User: The target is the YwqK family antitoxin from Pedobacter petrophilus.

Target sequence: MMLSLNGKYLNGKYKIPLDEKIYALYNIKNGMITGDAFWYTNGGHLECKLEYKRGVCNGLKENFDNDGKVWLRQEYKNGKQDGLSEMYSNGLLNIKSEYKKGKRDGKQISYSSGKLISETEY

Starting nanobody sequence: EVQLVESGGGLVQAGGSLRLSCAASGSTFSDADMGWYRQAPGKQRVVVASILSGGDTFYSNSVKGRFTISRDNAKNTVYLQMNSLKPEDTAVYYCWLWTSRFGYYWGQGTQVTVSS

Folding the sequences together gives this model.
Amino acid sequence: MMLSLNGKYLNGKYKIPLDEKIYALYNIKNGMITGDAFWYTNGGHLECKLEYKRGVCNGLKENFDNDGKVWLRQEYKNGKQDGLSEMYSNGLLNIKSEYKKGKRDGKQISYSSGKLISETEY
Amino acid sequence: EVQLVESGGGLVQAGGSLRLSCAASGSTFSDADMGWYRQAPGKQRVVVASILSGGDTFYSNSVKGRFTISRDNAKNTVYLQMNSLKPEDTAVYYCWLWTSRFGYYWGQGTQVTVSS
Repeated sequence: MMLSLNGKYLNGKYKIPLDEKIYALYNIKNGMITGDAFWYTNGGHLECKLEYKRGVCNGLKENFDNDGKVWLRQEYKNGKQDGLSEMYSNGLLNIKSEYKKGKRDGKQISYSSGKLISETEY
Repeated sequence: EVQLVESGGGLVQAGGSLRLSCAASGSTFSDADMGWYRQAPGKQRVVVASILSGGDTFYSNSVKGRFTISRDNAKNTVYLQMNSLKPEDTAVYYCWLWTSRFGYYWGQGTQVTVSS
């Protein structure tokens, strides 16, 4: 999707209120979201960061807890989940899953206190 | 357009249970990540539980072992079973949904009040 105003594509940084409690920060080049996008609470806590290329999710999506630690990291390619999905508890990896073209495909590995406890193939 | 409608909140005594439901309309869903956050008066919203499209679940430390998140893709619904409720669980509970196509959606919330 290309974003425009008065017949010209948007360029620059935009702060977009999503509701009364959350806003997004986008970088837009030639009408397309690009680079890092950020979602914040109105209290200033970063909730989500996601990389875009030419208007589509492409790169890492990271979700943060109230202490600023990542609890979810997901890889995207061309708008679909592709690569690793990693969930953390208190900074320690709990679950690592592999995705291809938006679907779980490959290994899922679970950990407890940093030690591998199970491994499943999909 | 996706709409999220929460239900199942209410007043309950400490030690009791509630089951929250959040139905999603507008036809996306086996590929969505879904979850719950909560917000007590004057506090920031905090993550409670999440369930990814692949089925993986996350729980915050304060609810782990007491709450269970699940989903029914045929009904486009996510559930939060809340057991062993404590007064500190008192909050408005909001469901959310994420897809790479549409981004985030949030419901309007359902109040949970836990009395001693």

Reply: All structures and outcomes discussed here are model-based predictions, untested by experiment.

User: Numbering each chain sequentially, is the nanobody variant with Asp56 to Thr and Tyr104 to Val a stronger binder?

Reply: No, it's predicted to be far weaker. In the parent sequence, CDR2's Asp56 forms a salt bridge with target Arg104 and hydrogen-bonds to Ser97 and Gln108, while CDR3's Tyr104 contacts target Cys48 and Asn63. The variant has no reliable pose, and neither mutation can be blamed alone.

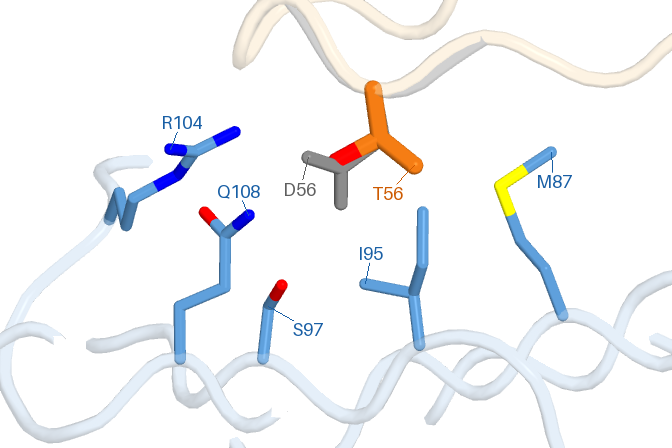
Asp56 to Thr is overlaid on the parent's pose, with the old side chain gray, the new one orange, and target residues including Ser97, Arg104 and Gln108 blue. The close-ups each come from a single predicted structure, whose polar contacts are dashed; the text follows the consensus of the predictions, so the two can differ.

User: With Phe58 to Ile and Tyr104 to Val, does the nanobody still hold on as well?

Reply: No, it's predicted to hold far less well, with no dependable placement. CDR2's Phe58 originally rests against target Trp71 and Met87. Both variants so far lose the ring and hydroxyl of Tyr104, which makes that mutation a suspect.

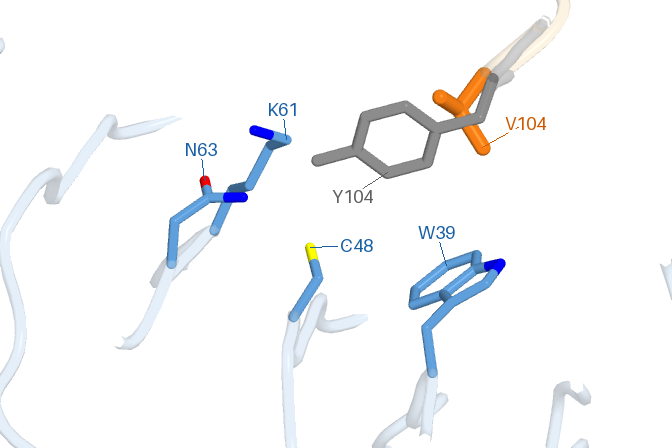
Tyr104 to Val is overlaid on the parent's pose near target Trp39, Cys48, Lys61 and Asn63.

User: Would Trp98 to Phe with Ser100 to Pro leave binding unaffected?

Reply: No, predicted binding rises, and this becomes the parent sequence. In CDR3, Phe98 keeps the packing against target Leu50 and Lys61. Pro100 still meets target Cys57, Tyr76 and Gly79, though without serine's hydrogen bond to the Gly79 backbone. Binder Tyr104 gains packing and a hydrogen bond with target Lys61, so either mutation may help the loop settle.

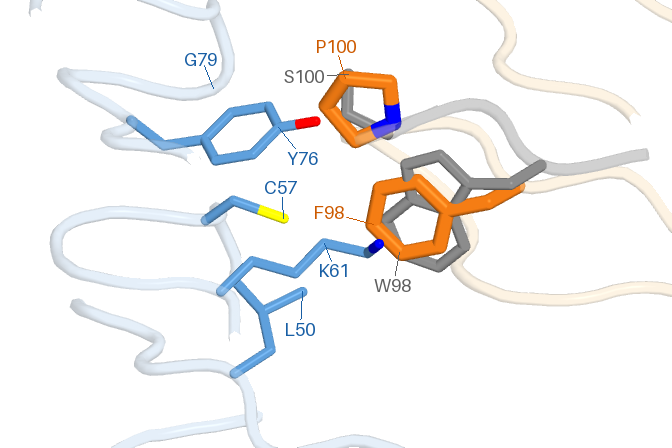
Trp98 to Phe and Ser100 to Pro appear with target Leu50, Cys57, Lys61, Tyr76 and Gly79.

User: Would a Pro100 to Asn variant outcompete this parent sequence?

Reply: No, it's predicted to lose. Asn100 restores the hydrogen bond to target Gly79 but stops packing against Tyr76. Proline's nonpolar ring or its rigidity may be worth more than that bond.

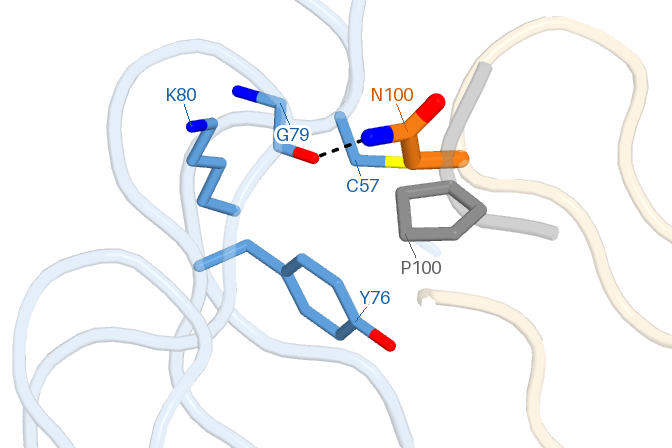
Pro100 to Asn is shown beside target Cys57, Tyr76 and Gly79.

User: Assume Ser50 to Tyr and Phe58 to Tyr are introduced. Is binding predicted to drop?

Reply: Yes, it's predicted to drop. In CDR2, Tyr50 keeps serine's contact with target Trp71 and adds Leu72, while Tyr58 still lies against Trp71 and Met87. These contacts don't explain the decline.

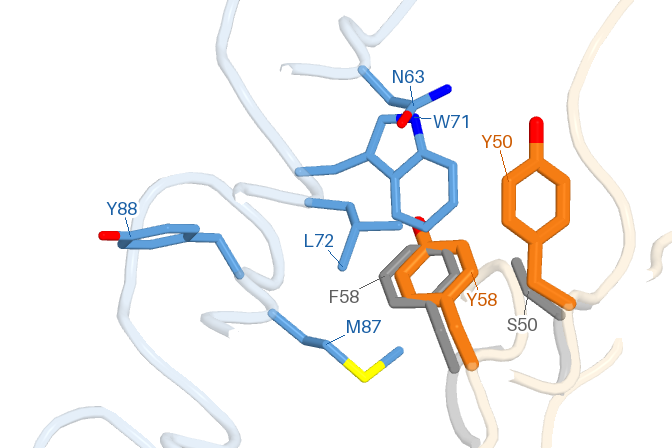
Ser50 to Tyr and Phe58 to Tyr appear with target Trp71, Leu72 and Met87.

User: Is the variant with Ser50 to Lys and Gly54 to Tyr a stronger binder?

Reply: No, it's predicted to be much weaker, and its placement is uncertain. In the parent sequence, Ser50 touches target Trp71 and the Gly54 backbone hydrogen-bonds to target Arg104. Lysine may bury a charge, or tyrosine may distort the CDR2 turn.

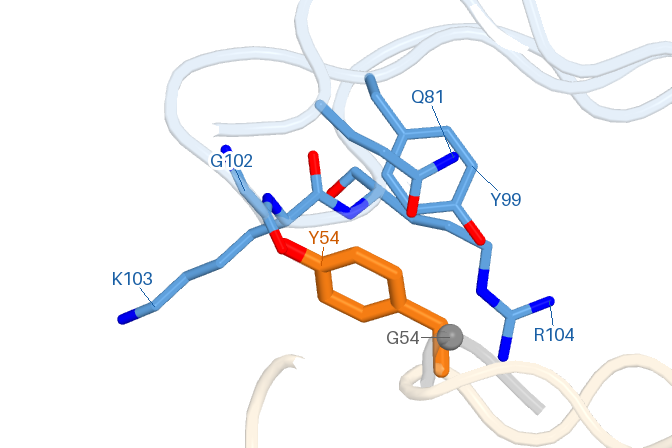
Gly54 to Tyr is overlaid on the parent's pose near target Tyr99 and Arg104.

User: Does an Asp56 to Pro variant hold on as well as before?

Reply: No, its predicted hold is weaker. Pro56 rests against target Arg104 but cannot form aspartate's salt bridge or its hydrogen bonds to Ser97 and Gln108. A new bond from the binder's Ser53 backbone to target Tyr99 apparently doesn't compensate.

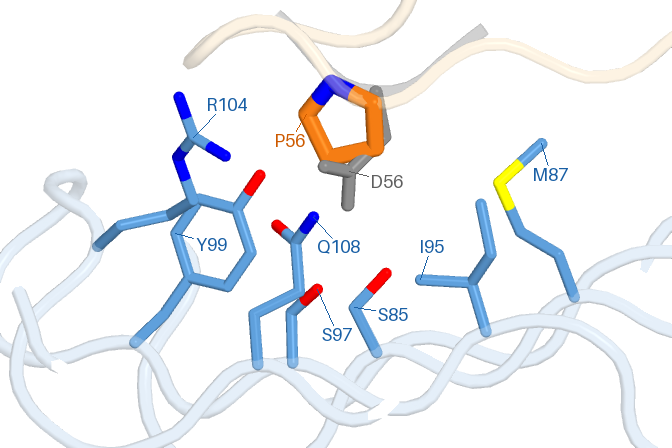
Asp56 to Pro is shown with target Ser97, Tyr99, Arg104 and Gln108.

User: Is it true that Phe58 to Gly would leave binding unaffected?

Reply: No, binding is predicted to rise, making this the new parent sequence. The ring's packing against target Trp71 and Met87 gives way to a glancing contact with Met87, and binder Pro100 loses its packing against target Gly79. Lost contacts don't explain a gain, though removing bulk might let CDR2 seat more comfortably.

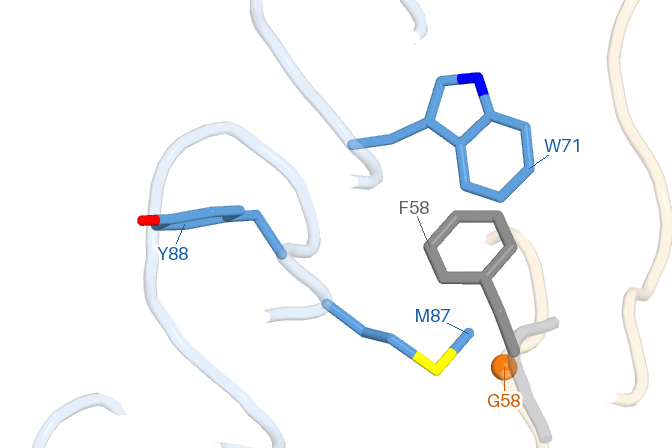
Phe58 to Gly appears beside target Trp71, Met87 and Tyr88.

User: Would a variant with Asp33 to Gln and Thr57 to Ala outcompete the parent sequence?

Reply: No, it's predicted to lose by a wide margin, with no trustworthy pose. CDR1's Asp33 hydrogen-bonds to target Gln74, whereas CDR2's Thr57 only grazes target Met87 and Ile95. Disturbing that bond is a plausible cause, but the mutations aren't separated.

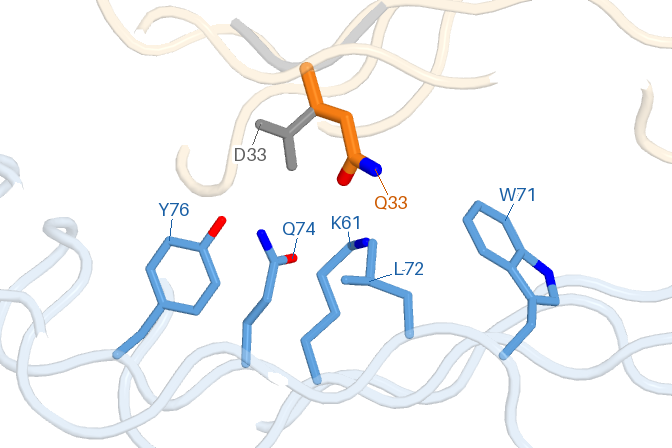
Asp33 to Gln is overlaid on the parent's pose near target Leu72, Gln74 and Tyr76.

User: Suppose Met34 to Val and Ser50 to Gly are introduced. Is binding predicted to drop?

Reply: No, it's predicted to rise, and both join the parent sequence. Position 34 in CDR1 makes no lasting target contact with either side chain. Position 50 gives up target Trp71 and just brushes Met87. At target Asn66, packing from binder Val46 replaces a hydrogen bond from the binder's Arg45 backbone. The interface may shift subtly, but neither mutation can take sole credit.

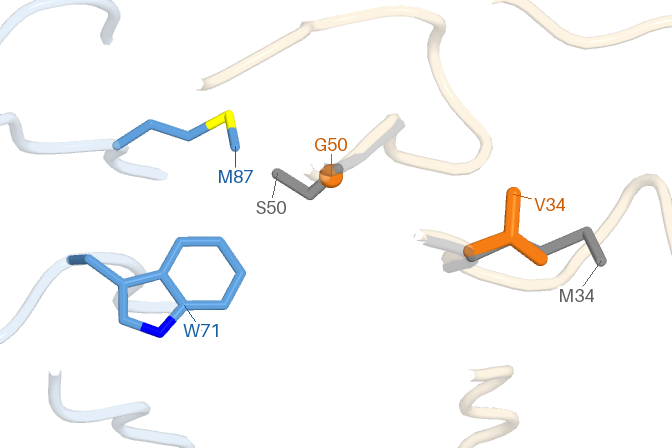
Ser50 to Gly and Met34 to Val are shown with target Trp71 and Met87.

User: Is the Phe98 to Asp variant a stronger binder?

Reply: No, it's predicted to be far weaker. Asp98 gains a salt bridge with target Lys61 and a hydrogen bond to Asn63, but loses the ring's packing against Leu50 and Lys61. Packing at target Ile22, Cys48 and Asn66 also disappears. This patch seems to need nonpolar cover more than a matching charge.

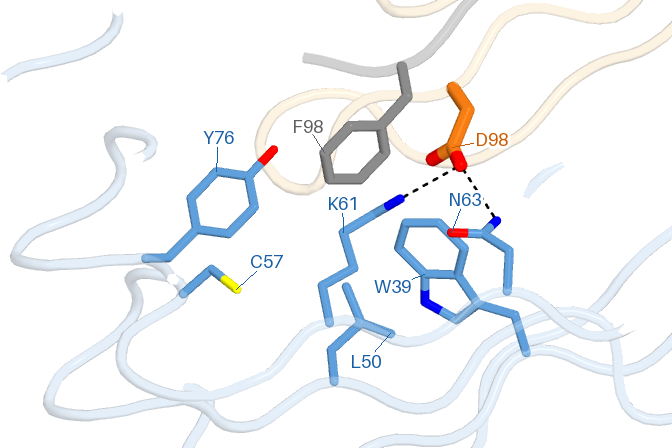
Phe98 to Asp appears among target Leu50, Lys61 and Asn63.

User: With Leu52 to Phe and Phe98 to Trp, does the nanobody hold on as well?

Reply: No, its predicted hold is far poorer, and no convincing pose emerges. In the parent sequence, CDR2's Leu52 nestles against target Leu72 and Met87, and Phe98 against target Leu50 and Lys61. Both mutations add bulk and may crowd the interface, although the starting design accommodates Trp98.

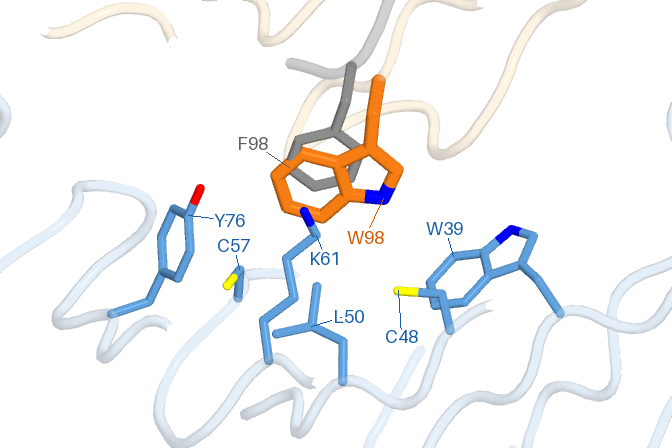
Phe98 to Trp is shown near target Trp39, Leu50 and Lys61.

User: Would Leu52 to Trp with Thr57 to Gln leave binding unaffected?

Reply: No, predicted binding falls sharply. Trp52 still meets target Leu72 and Met87, and position 57 trades a faint touch on target Met87 for one on Ile95. New hydrogen bonds even form elsewhere, so the contacts don't account for the loss. Both variants with an aromatic residue at 52 fare badly, hinting that leucine fits better.

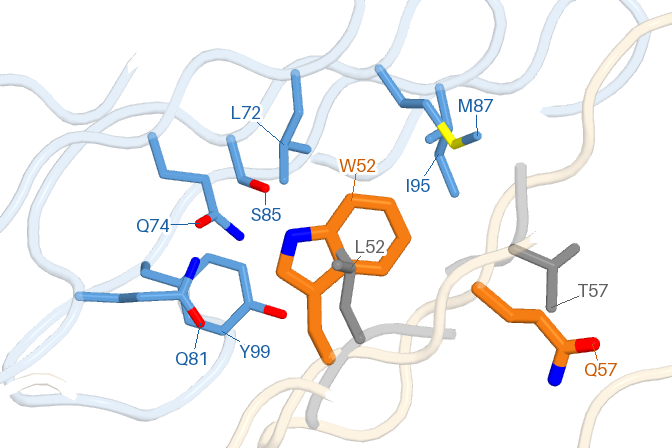
Leu52 to Trp and Thr57 to Gln appear with target Leu72, Met87 and Ile95.

User: Would an Asp56 to Asn variant outcompete the parent sequence?

Reply: No, it's expected to lose. Asn56 keeps the packing against target Ile95 and the hydrogen bonds to Ser97 and Gln108, but lacks the salt bridge with Arg104. Binder Tyr104 also stops packing against target Lys61. Since asparagine has nearly aspartate's shape, the charge probably matters.

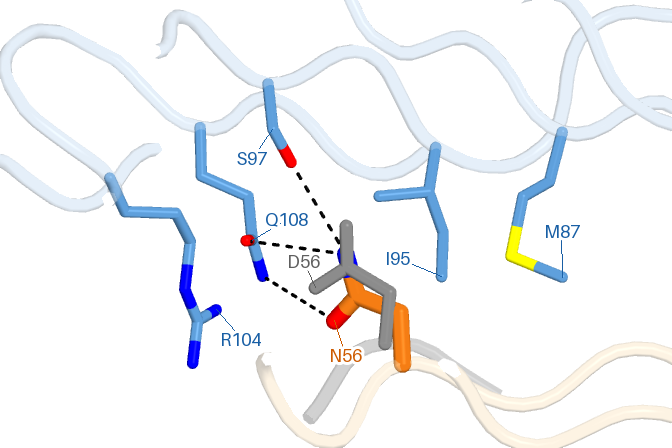
Asp56 to Asn is shown beside target Ile95, Ser97, Arg104 and Gln108.

User: Assume Pro100 to Trp is introduced. Is binding predicted to drop?

Reply: Yes, it's predicted to drop steeply. Trp100 keeps target Cys57 and Gly79, reaches Val56, and adds hydrogen bonds to Tyr52 and Gly79. Like asparagine, however, it gives up both the packing against target Tyr76 and proline's backbone restraint, and either loss could outweigh the additions.

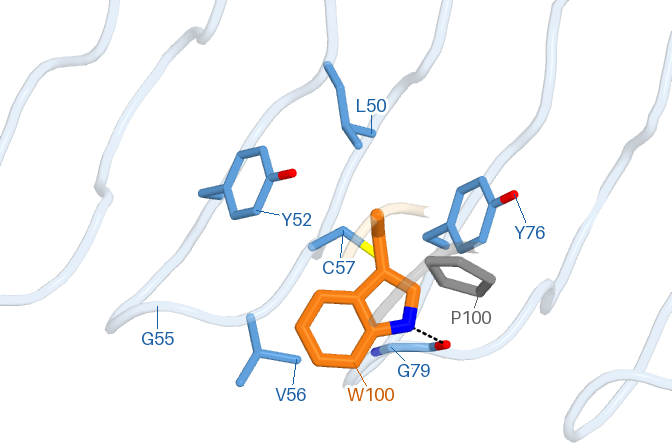
Pro100 to Trp appears among target Tyr52, Val56, Cys57, Tyr76 and Gly79.

User: Is the Asp56 to Met variant a stronger binder?

Reply: No, it's predicted to be weaker. Met56 spreads across the target's strands, from Ser85 to Met87 and Ile95 to Ser97, but loses aspartate's salt bridge and hydrogen bonds. Framework packing at target Ile22 and Asn66 goes too. Broader packing seems a poor substitute for the polar network.

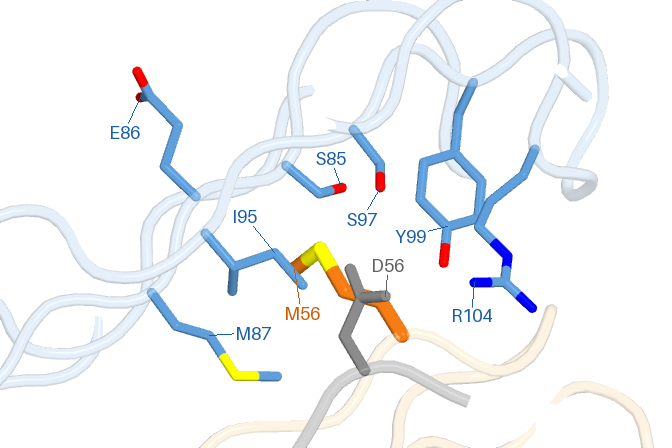
Asp56 to Met is shown with target Ser85, Met87, Ile95, Ser97 and Arg104.

User: Which design comes out best overall?

Reply: The one combining Met34 to Val, Ser50 to Gly, Phe58 to Gly, Trp98 to Phe and Ser100 to Pro. It's predicted to bind far better than the start, with a confidently modelled interface.

Final sequence: EVQLVESGGGLVQAGGSLRLSCAASGSTFSDADVGWYRQAPGKQRVVVAGILSGGDTGYSNSVKGRFTISRDNAKNTVYLQMNSLKPEDTAVYYCWLFTPRFGYYWGQGTQVTVSS

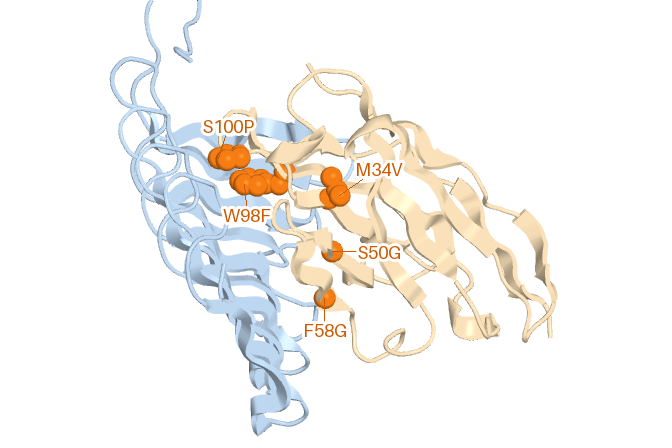
The final complex has the target in pale blue and the binder in pale orange, with side chains that differ from the start as orange spheres.

User: What does this target want from a binder?

Reply: In CDR3, the predictions favor phenylalanine at 98 against target Leu50 and Lys61, proline at 100 against target Cys57 and Tyr76, and probably tyrosine at 104, which both packs and hydrogen-bonds around target Lys61 and Asn63.

In CDR2, they favor aspartate at 56 facing target Arg104, Ser97 and Gln108, and glycine at 58. Paired mutations give more tentative support to glycine at 50, leucine at 52 and CDR1's Asp33. Framework residues also contribute contacts, including Arg45 with target Glu47 and Val47 with target Trp71, though no variant changes them.

The predictions argue against removing the charge at 56, putting aspartate at 98 or replacing Pro100, and less certainly against bulk at 50 or 52, even when a substitution adds contacts.